Researcher: The target is the ferredoxin subunit of a nitrite reductase or ring-hydroxylating dioxygenase from Algoriphagus, possibly just one domain of it.

Target sequence: MKQFLFGNSPDSVNDLFPDRVIKRLLLDEEEIGVLRIGNTFFAFQSSCPHRGASLIQAHINGQGEIICPLHQYRFDLKTGQLKMGFCGDLKVFQTQLTEEGLLVFTQ

Starting minibinder: MSEDEKKAIEAIKKVAKEVLESLPRNSVLTVYVGNLEIDLAISKSKKKIKVFIDVFDPNGGYEELEPMTYTYEEFKKALQ

In silico complex, binder last:
């Protein structure tokens, strides 16, 4: 398990991750999406498990689900669990906000 | 290089100081110009910047261009 640090303080992390805007990050060479909602961070694979459509501009609904734009498959942001559709779950990554910034962990 | 890619590079040059100050840390910077959203994702360990360009359509769609990948040295040259 590797960890990657973004920012240098909680305030700098809020600047890097505007509320409800999915940001592209690199964990080494792996592209992921990270989304801040309030003080909670969600990190997930950038491509939909169904057919690889990009999730970077995807809609987030009021139930905390990310909606793939291609076929409207829905995944729980907290767990990655598929909620609507026929494919595998969304890969998610653990995050931790610290006084030194946001840590993102690979599995 | 396409016109959208040229437009993106020119926009990045206008914020070059901020981008260069983000090296060598893991980071992401977003630049908007016209109908383009440009994301620069920086990998400290791999010493690479990956440039993503989303081209938005007035009718609500968008297209992701093939990302451009630079080493730190290539990126610094591109900003000159």
């Amino acid at each position: 398990m590797k960890q990657f640090l973004f920012g240098n303080s909680p305030d700098s992390v809020n600047d890097l991750f505007p509320d409800r805007v999915i940001k592209r990050l690199l964990l080494d060479e792996e592209e992921i999406g990270v989304l801040r909602i309030g003080n909670t961070f969600f990190a997930f694979q950038s491509s939909c498990p169904h057919r690889g459509a990009s999730l970077i501009q995807a809609h987030i609904n009021g139930q905390g689900e990310i909606i793939c734009p291609l076929h409207q498959y829905r995944f729980d942001l907290k767990t990655g669990q598929l909620k609507m559709g026929f494919c595998g779950d969304l890969k998610v990554f653990q995050t931790q906000l610290t006084e030194e910034g946001l840590l993102v962990f690979t599995q | 290089m396409s016109e959208d890619e040229k437009k993106a590079i020119e926009a990045i040059k206008k914020v070059a100081k901020e981008v260069l100050e983000s090296l060598p840390r893991n980071s992401v910077l977003t630049v908007y110009v016209g109908n383009l959203e440009i994301d620069l994702a920086i990998s400290k360990s791999k010493k690479k910047i990956k440039v993503f360009i989303d081209v938005f359509d007035p009718n609500g769609g968008y297209e992701e261009l093939e990302p451009m990948t630079y080493t730190y040295e290539e990126f610094k040259k591109a900003l000159q």

Modeller: Every structure and binding outcome here comes from computation, with no experimental measurement behind it.

Researcher: The first trial is D39E/K50R, on the binder's second and third strands. D39 forms a salt bridge with target R24, and K50 rests against target L26. What happens?

Modeller: The pair is predicted to destabilize the complex severely, leaving no reliable pose. Both edits keep the charge but extend the side chain, so reach or shape may matter here, though either edit could be responsible.

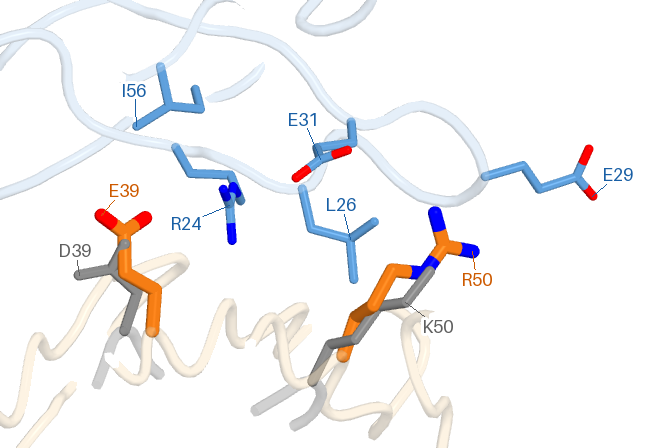
D39E/K50R near target R24, L26 and E31, with old side chains gray, new ones orange and target residues blue. These views use one predicted model apiece and draw its polar contacts as dashes; only those that persist from model to model count as bonds in the text.

Researcher: What about K46R/F52I? Binder K46, in a loop, lies against target D28 and E29, while F52 on the third strand meets target R24 and E31.

Modeller: A large destabilization is predicted, with the binder's placement uncertain. Isoleucine may not replace a flat ring against those long side chains, but its effect cannot be separated from the arginine's. The starting design remains the baseline.

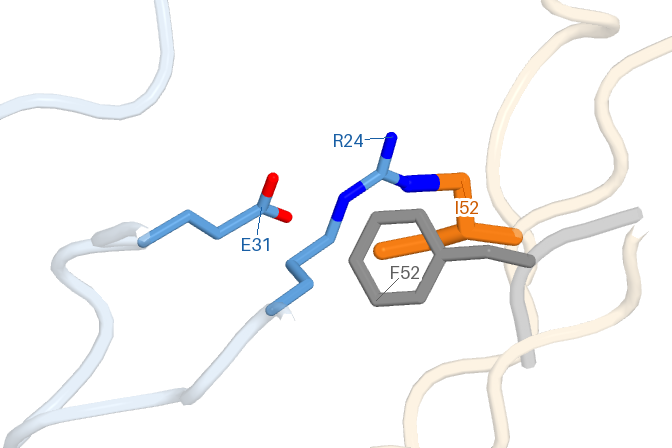
F52I beside target R24 and E31.

Researcher: Next is N26F/F52Y. The binder's loop residue N26 touches target F6, and F52 again starts against target R24 and E31.

Modeller: These edits are predicted to destabilize the complex heavily, and no dependable pose emerges. A new ring beside target F6 and an extra hydroxyl at binder position 52 both sound plausible, but either might crowd its surroundings.

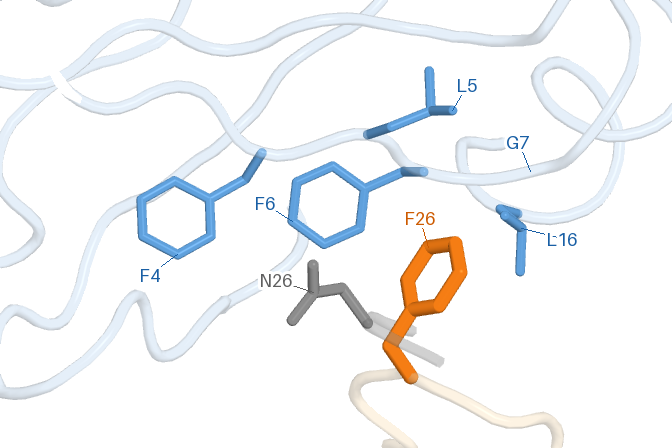
N26F near target F4, L5, F6 and L16.

Researcher: And A41W/D54E? A41, on the binder's second strand, contacts target L26. D54, on the third, makes a salt bridge with target R24 and a hydrogen bond to target Q57.

Modeller: The prediction is a far less stable complex with no clear binding arrangement. Tryptophan may not fit where a methyl group sat, although the longer acid could also upset the polar contacts.

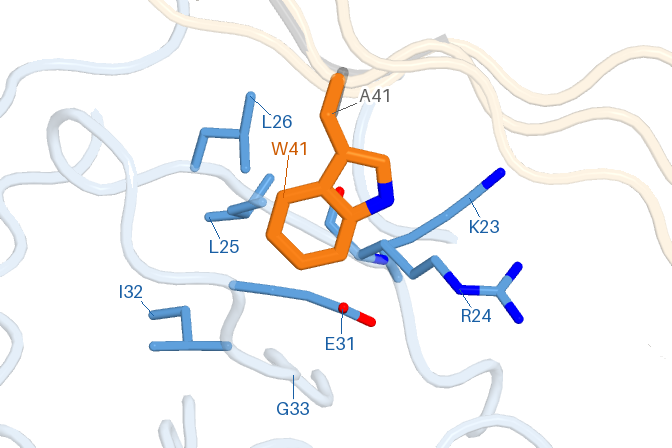
A41W overlaid on the baseline's pose, near target R24, L25 and L26.

Researcher: How does F56L do alone? This third-strand phenylalanine of the binder leans on target Q57.

Modeller: It is predicted to destabilize the complex. Leucine keeps no consistent contact with the target, which suggests that the ring's reach and broad face matter more than hydrophobicity alone.

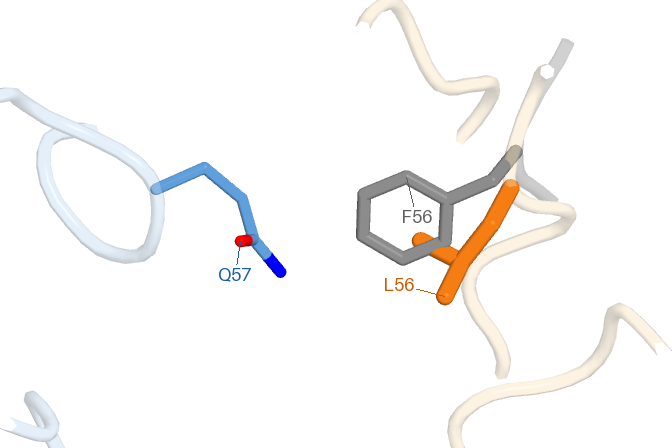
F56L next to target Q57.

Researcher: Binder Y62, on the fourth strand, also lies against target Q57. What does Y62T do?

Modeller: Here the predicted destabilization is large, and the pose becomes unreliable. Threonine keeps a hydroxyl but is much shorter and has no ring. Together with F56L, this suggests that target Q57 favors aromatic neighbors.

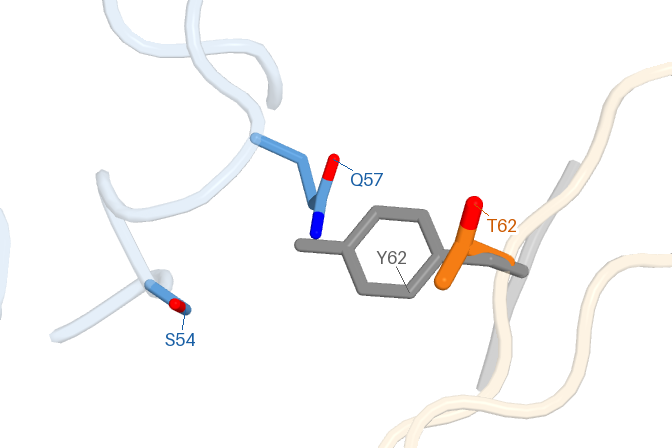
Y62T with target S54 and Q57.

Researcher: Then comes A41K, replacing just the binder alanine that touches target L26.

Modeller: Lysine is predicted to destabilize the complex sharply, with no trustworthy pose. It probably forces length and charge into a tight, nonpolar contact. Tryptophan's bulk could have caused similar crowding.

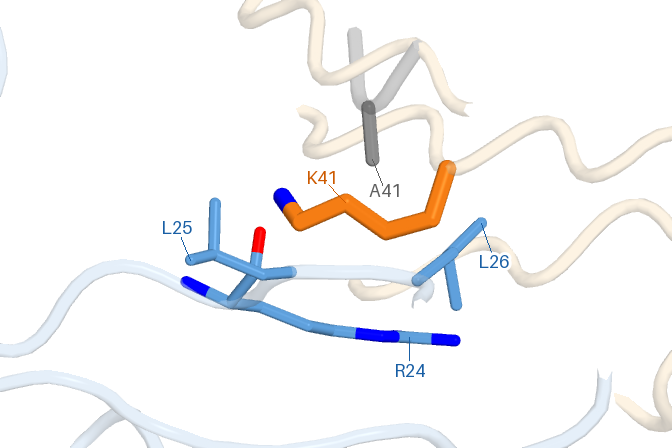
A41K facing target R24, L25 and L26.

Researcher: What of S27M/V28E, on the binder's first strand? S27 only grazes target F6 and L16, while V28 sits against target L25.

Modeller: The complex is predicted to lose much of its stability, and the binder has no well-defined position. Placing a carboxylate against leucine is a likely cost, though the methionine may contribute too.

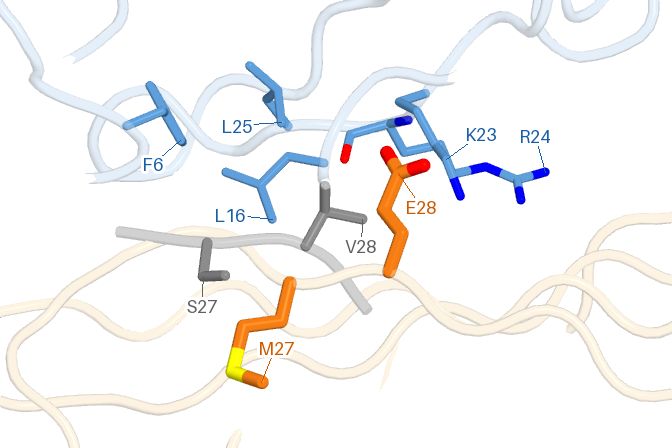
S27M/V28E overlaid on the baseline's pose, near target F6, L16, K23 and L25.

Researcher: Now K48L. This lysine on the binder's third strand just brushes target E29.

Modeller: The edit is predicted to stabilize the complex, and it becomes the baseline. Leucine makes fuller contact with target E29, presumably along the nonpolar part of that residue. The lysine had no steady salt bridge to give up, so nearby opposite charges need not make the best pairing.

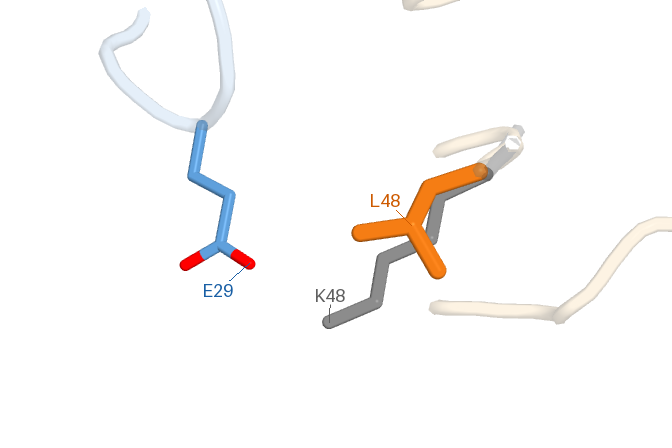
K48L beside target E29.

Researcher: On that baseline, what about S43Q? S43, on the binder's second strand, touches target L26 and hydrogen-bonds to the backbone of target D28.

Modeller: A major destabilization is predicted, without a credible pose. Glutamine can form hydrogen bonds too, but it is probably too long for a site so close to the target's backbone.

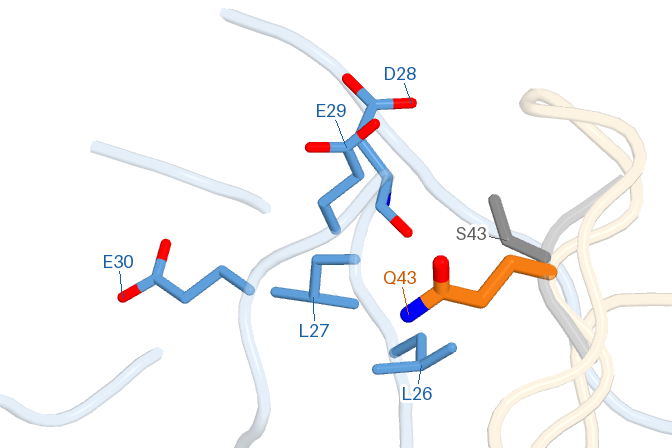
S43Q overlaid on the baseline's pose, near target L26, D28 and E29.

Researcher: Nearby, the binder's loop residue S45 hydrogen-bonds to target D28. How does S45A fare?

Modeller: It is predicted to destabilize the complex greatly, leaving the pose unresolved. Alanine removes only the hydroxyl, so crowding is unlikely. The hydrogen bond probably helps anchor this loop.

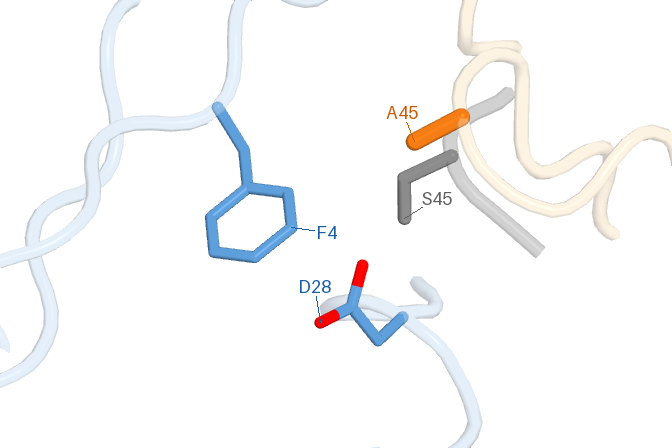
S45A with target F4 and D28.

Researcher: Next is V33D/F52E. Binder V33, on the first strand, has no lasting target contact, and F52 lies across target R24 and E31.

Modeller: Together they are predicted to destabilize the complex badly, and no pose is convincing. Glutamate could pair with target R24, but it loses the ring and may repel target E31. Aspartate may also weaken the binder's own strand. Each substitution of F52 has come with another edit, so its role remains an inference.

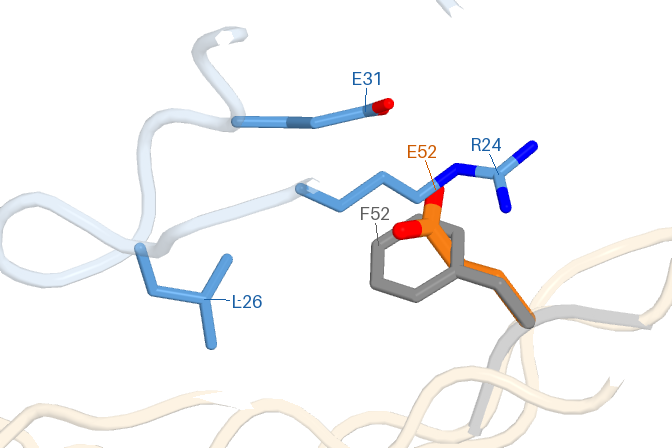
F52E overlaid on the baseline's pose, near target R24, L26 and E31.

Researcher: What does A41M do to the binder alanine's contact with target L26?

Modeller: Methionine is predicted to cause a large loss of stability, again without a firm pose. It is uncharged and flexible, so size is the simplest explanation shared with lysine and tryptophan.

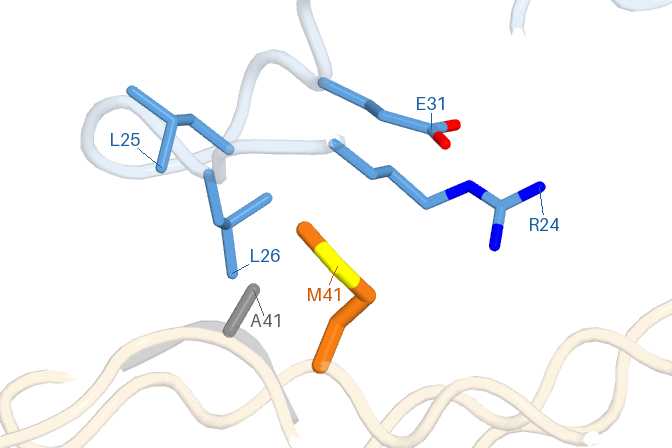
A41M near target R24, L25, L26 and E31.

Researcher: And V28L? In the baseline, this binder valine contacts target K23 and L25.

Modeller: Leucine is predicted to stabilize the complex and is carried forward. It touches the same residues, perhaps filling the space better, and its nonpolar character should suit this patch better than glutamate's charge. Elsewhere, binder E37 gains a salt bridge with target K23 and loses its hydrogen bond to target Q57. Binder N26 loses a hydrogen bond to the backbone of target L5, and binder D39 loses some packing against target R24.

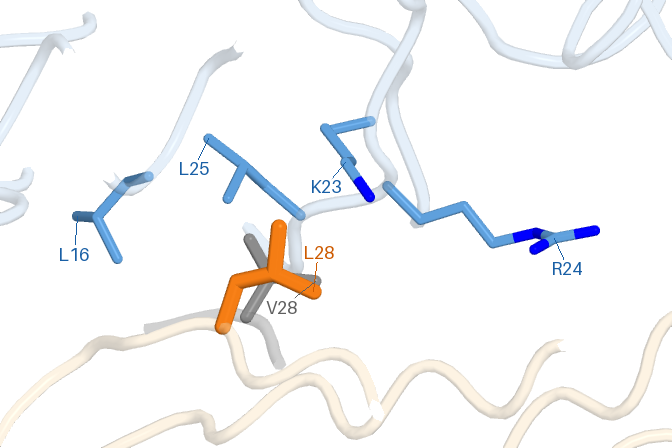
V28L among target L16, K23, R24 and L25.

Researcher: Now D54V/T69S. Binder D54 has its salt bridge with target R24, and T69, on the fifth strand, makes no regular target contact.

Modeller: The pair is predicted to stabilize the complex, giving a new baseline. V54 only skims target R24 and Q57, and S69 still has no steady contact. Binder L48 now reaches target L26, and binder K50 forms a salt bridge with target E31, while the bridge from binder E37 to target K23 disappears. Valine suits strands, and target R24 still has binder D39 and E64 as partners, which may make D54 dispensable. Neither edit can be credited alone.

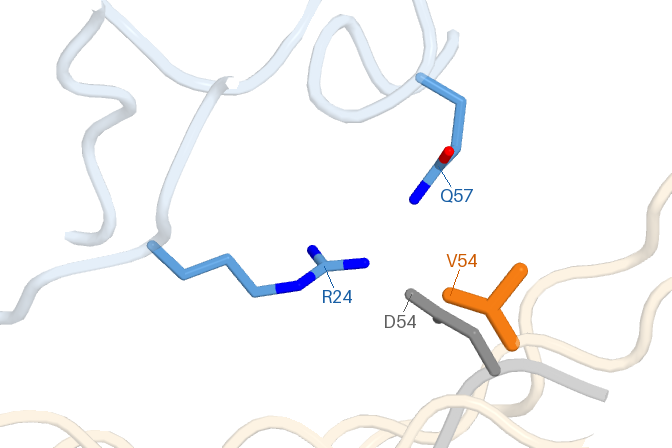
D54V beside target R24 and Q57.

Researcher: What about S43P? The binder's serine now touches both target L26 and D28, and still hydrogen-bonds to the D28 backbone.

Modeller: The predicted effect is strongly destabilizing, with no settled pose. Proline lacks both a hydroxyl and a backbone NH, and its ring may distort the strand or crowd the target.

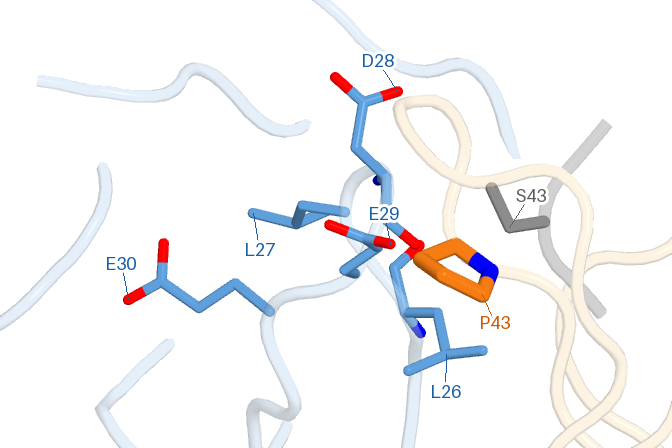
S43P overlaid on the baseline's pose, near target L26, D28 and E29.

Researcher: Then Y32E/L48F. Binder Y32, on the first strand, makes glancing contact with target K23, and L48 sits against target L26 and E29.

Modeller: This combination is predicted to destabilize the complex substantially. F48 keeps both partners, while E32 has no steady target contact. Binder E37 and D39 gain salt bridges to target K23, but binder L28 loses contacts it has in the baseline with target L16 and F17, and binder S43 stops packing against target D28. The binder may shift, trading close fit for charge pairs, though which edit drives that is unclear.

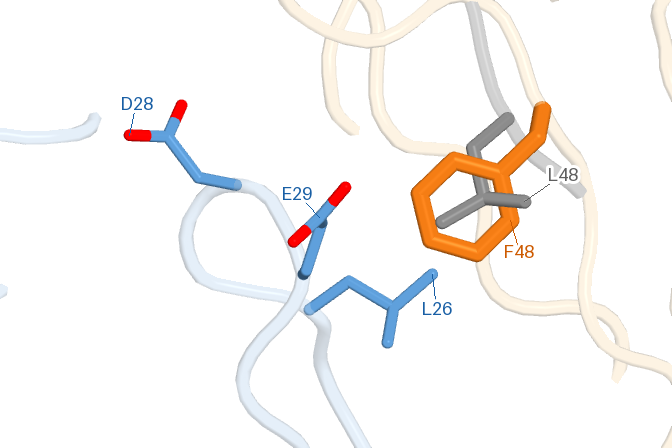
L48F near target L26, D28 and E29.

Researcher: What happens with the reversal L28V? Binder L28 currently touches target L16, F17, K23 and L25.

Modeller: Going back is predicted to destabilize the complex. Valine touches the same residues, and binder E37 regains its hydrogen bond to target Q57, so the contacts alone do not explain the loss. As with V28L, leucine's longer reach may give a snugger fit.

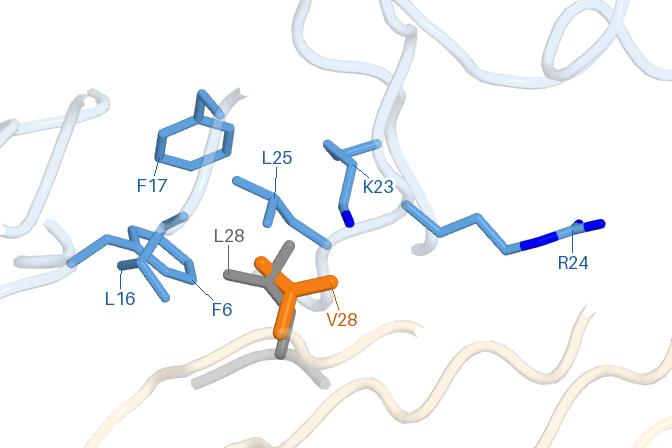
L28V among target L16, F17, K23 and L25.

Researcher: And S43T, at the binder serine that touches target L26 and D28 and hydrogen-bonds to the D28 backbone?

Modeller: Even this small edit is predicted to destabilize the complex severely, with no reliable pose. Threonine keeps the hydroxyl and adds only a methyl group. Taken with glutamine and proline, it suggests a site with little room beyond serine.

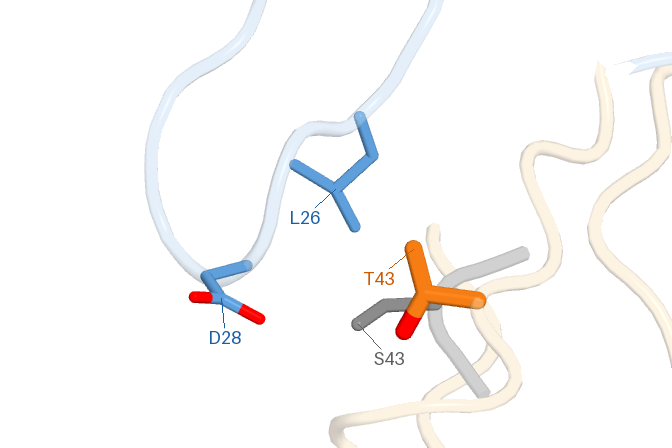
S43T beside target L26 and D28.

Researcher: Which design is best overall, and what does this target want?

Modeller: The best carries V28L/K48L/D54V/T69S. It is predicted to form a far more stable complex than the starting design, with a confidently modelled interface.

Final sequence: MSEDEKKAIEAIKKVAKEVLESLPRNSLLTVYVGNLEIDLAISKSKKLIKVFIVVFDPNGGYEELEPMSYTYEEFKKALQ

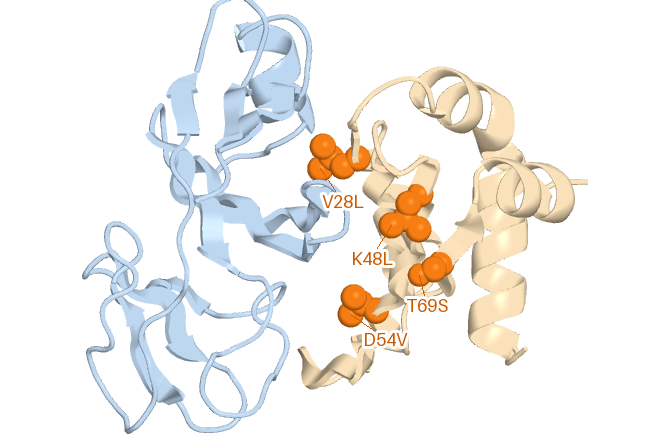
The final complex, with the target pale blue, the binder pale orange and side chains that differ from the start as orange spheres.

The predictions favor a binder sheet fitted closely against the target stretch from K23 to E31. They favor leucine at binder position 28, against target L16, F17, K23 and L25, and at position 48, against target L26 and E29. Between these, small side chains do best: alanine at binder position 41, serine at 43, and a serine at 45 to hydrogen-bond with target D28.

Binder F56 and Y62 are favored as aromatic partners for target Q57. Binder F52 also seems worth keeping against target R24 and E31, though its evidence comes from paired edits. The modelled polar contacts join binder D39 and E64 to target R24, binder K50 to target E31, and binder T30 to target K23.

The predictions argue against enlarging binder positions 41 and 43, removing the S45 hydroxyl, or stripping the rings beside target Q57. They also caution against judging a design by its salt bridges, since close fit appears to matter more on this surface.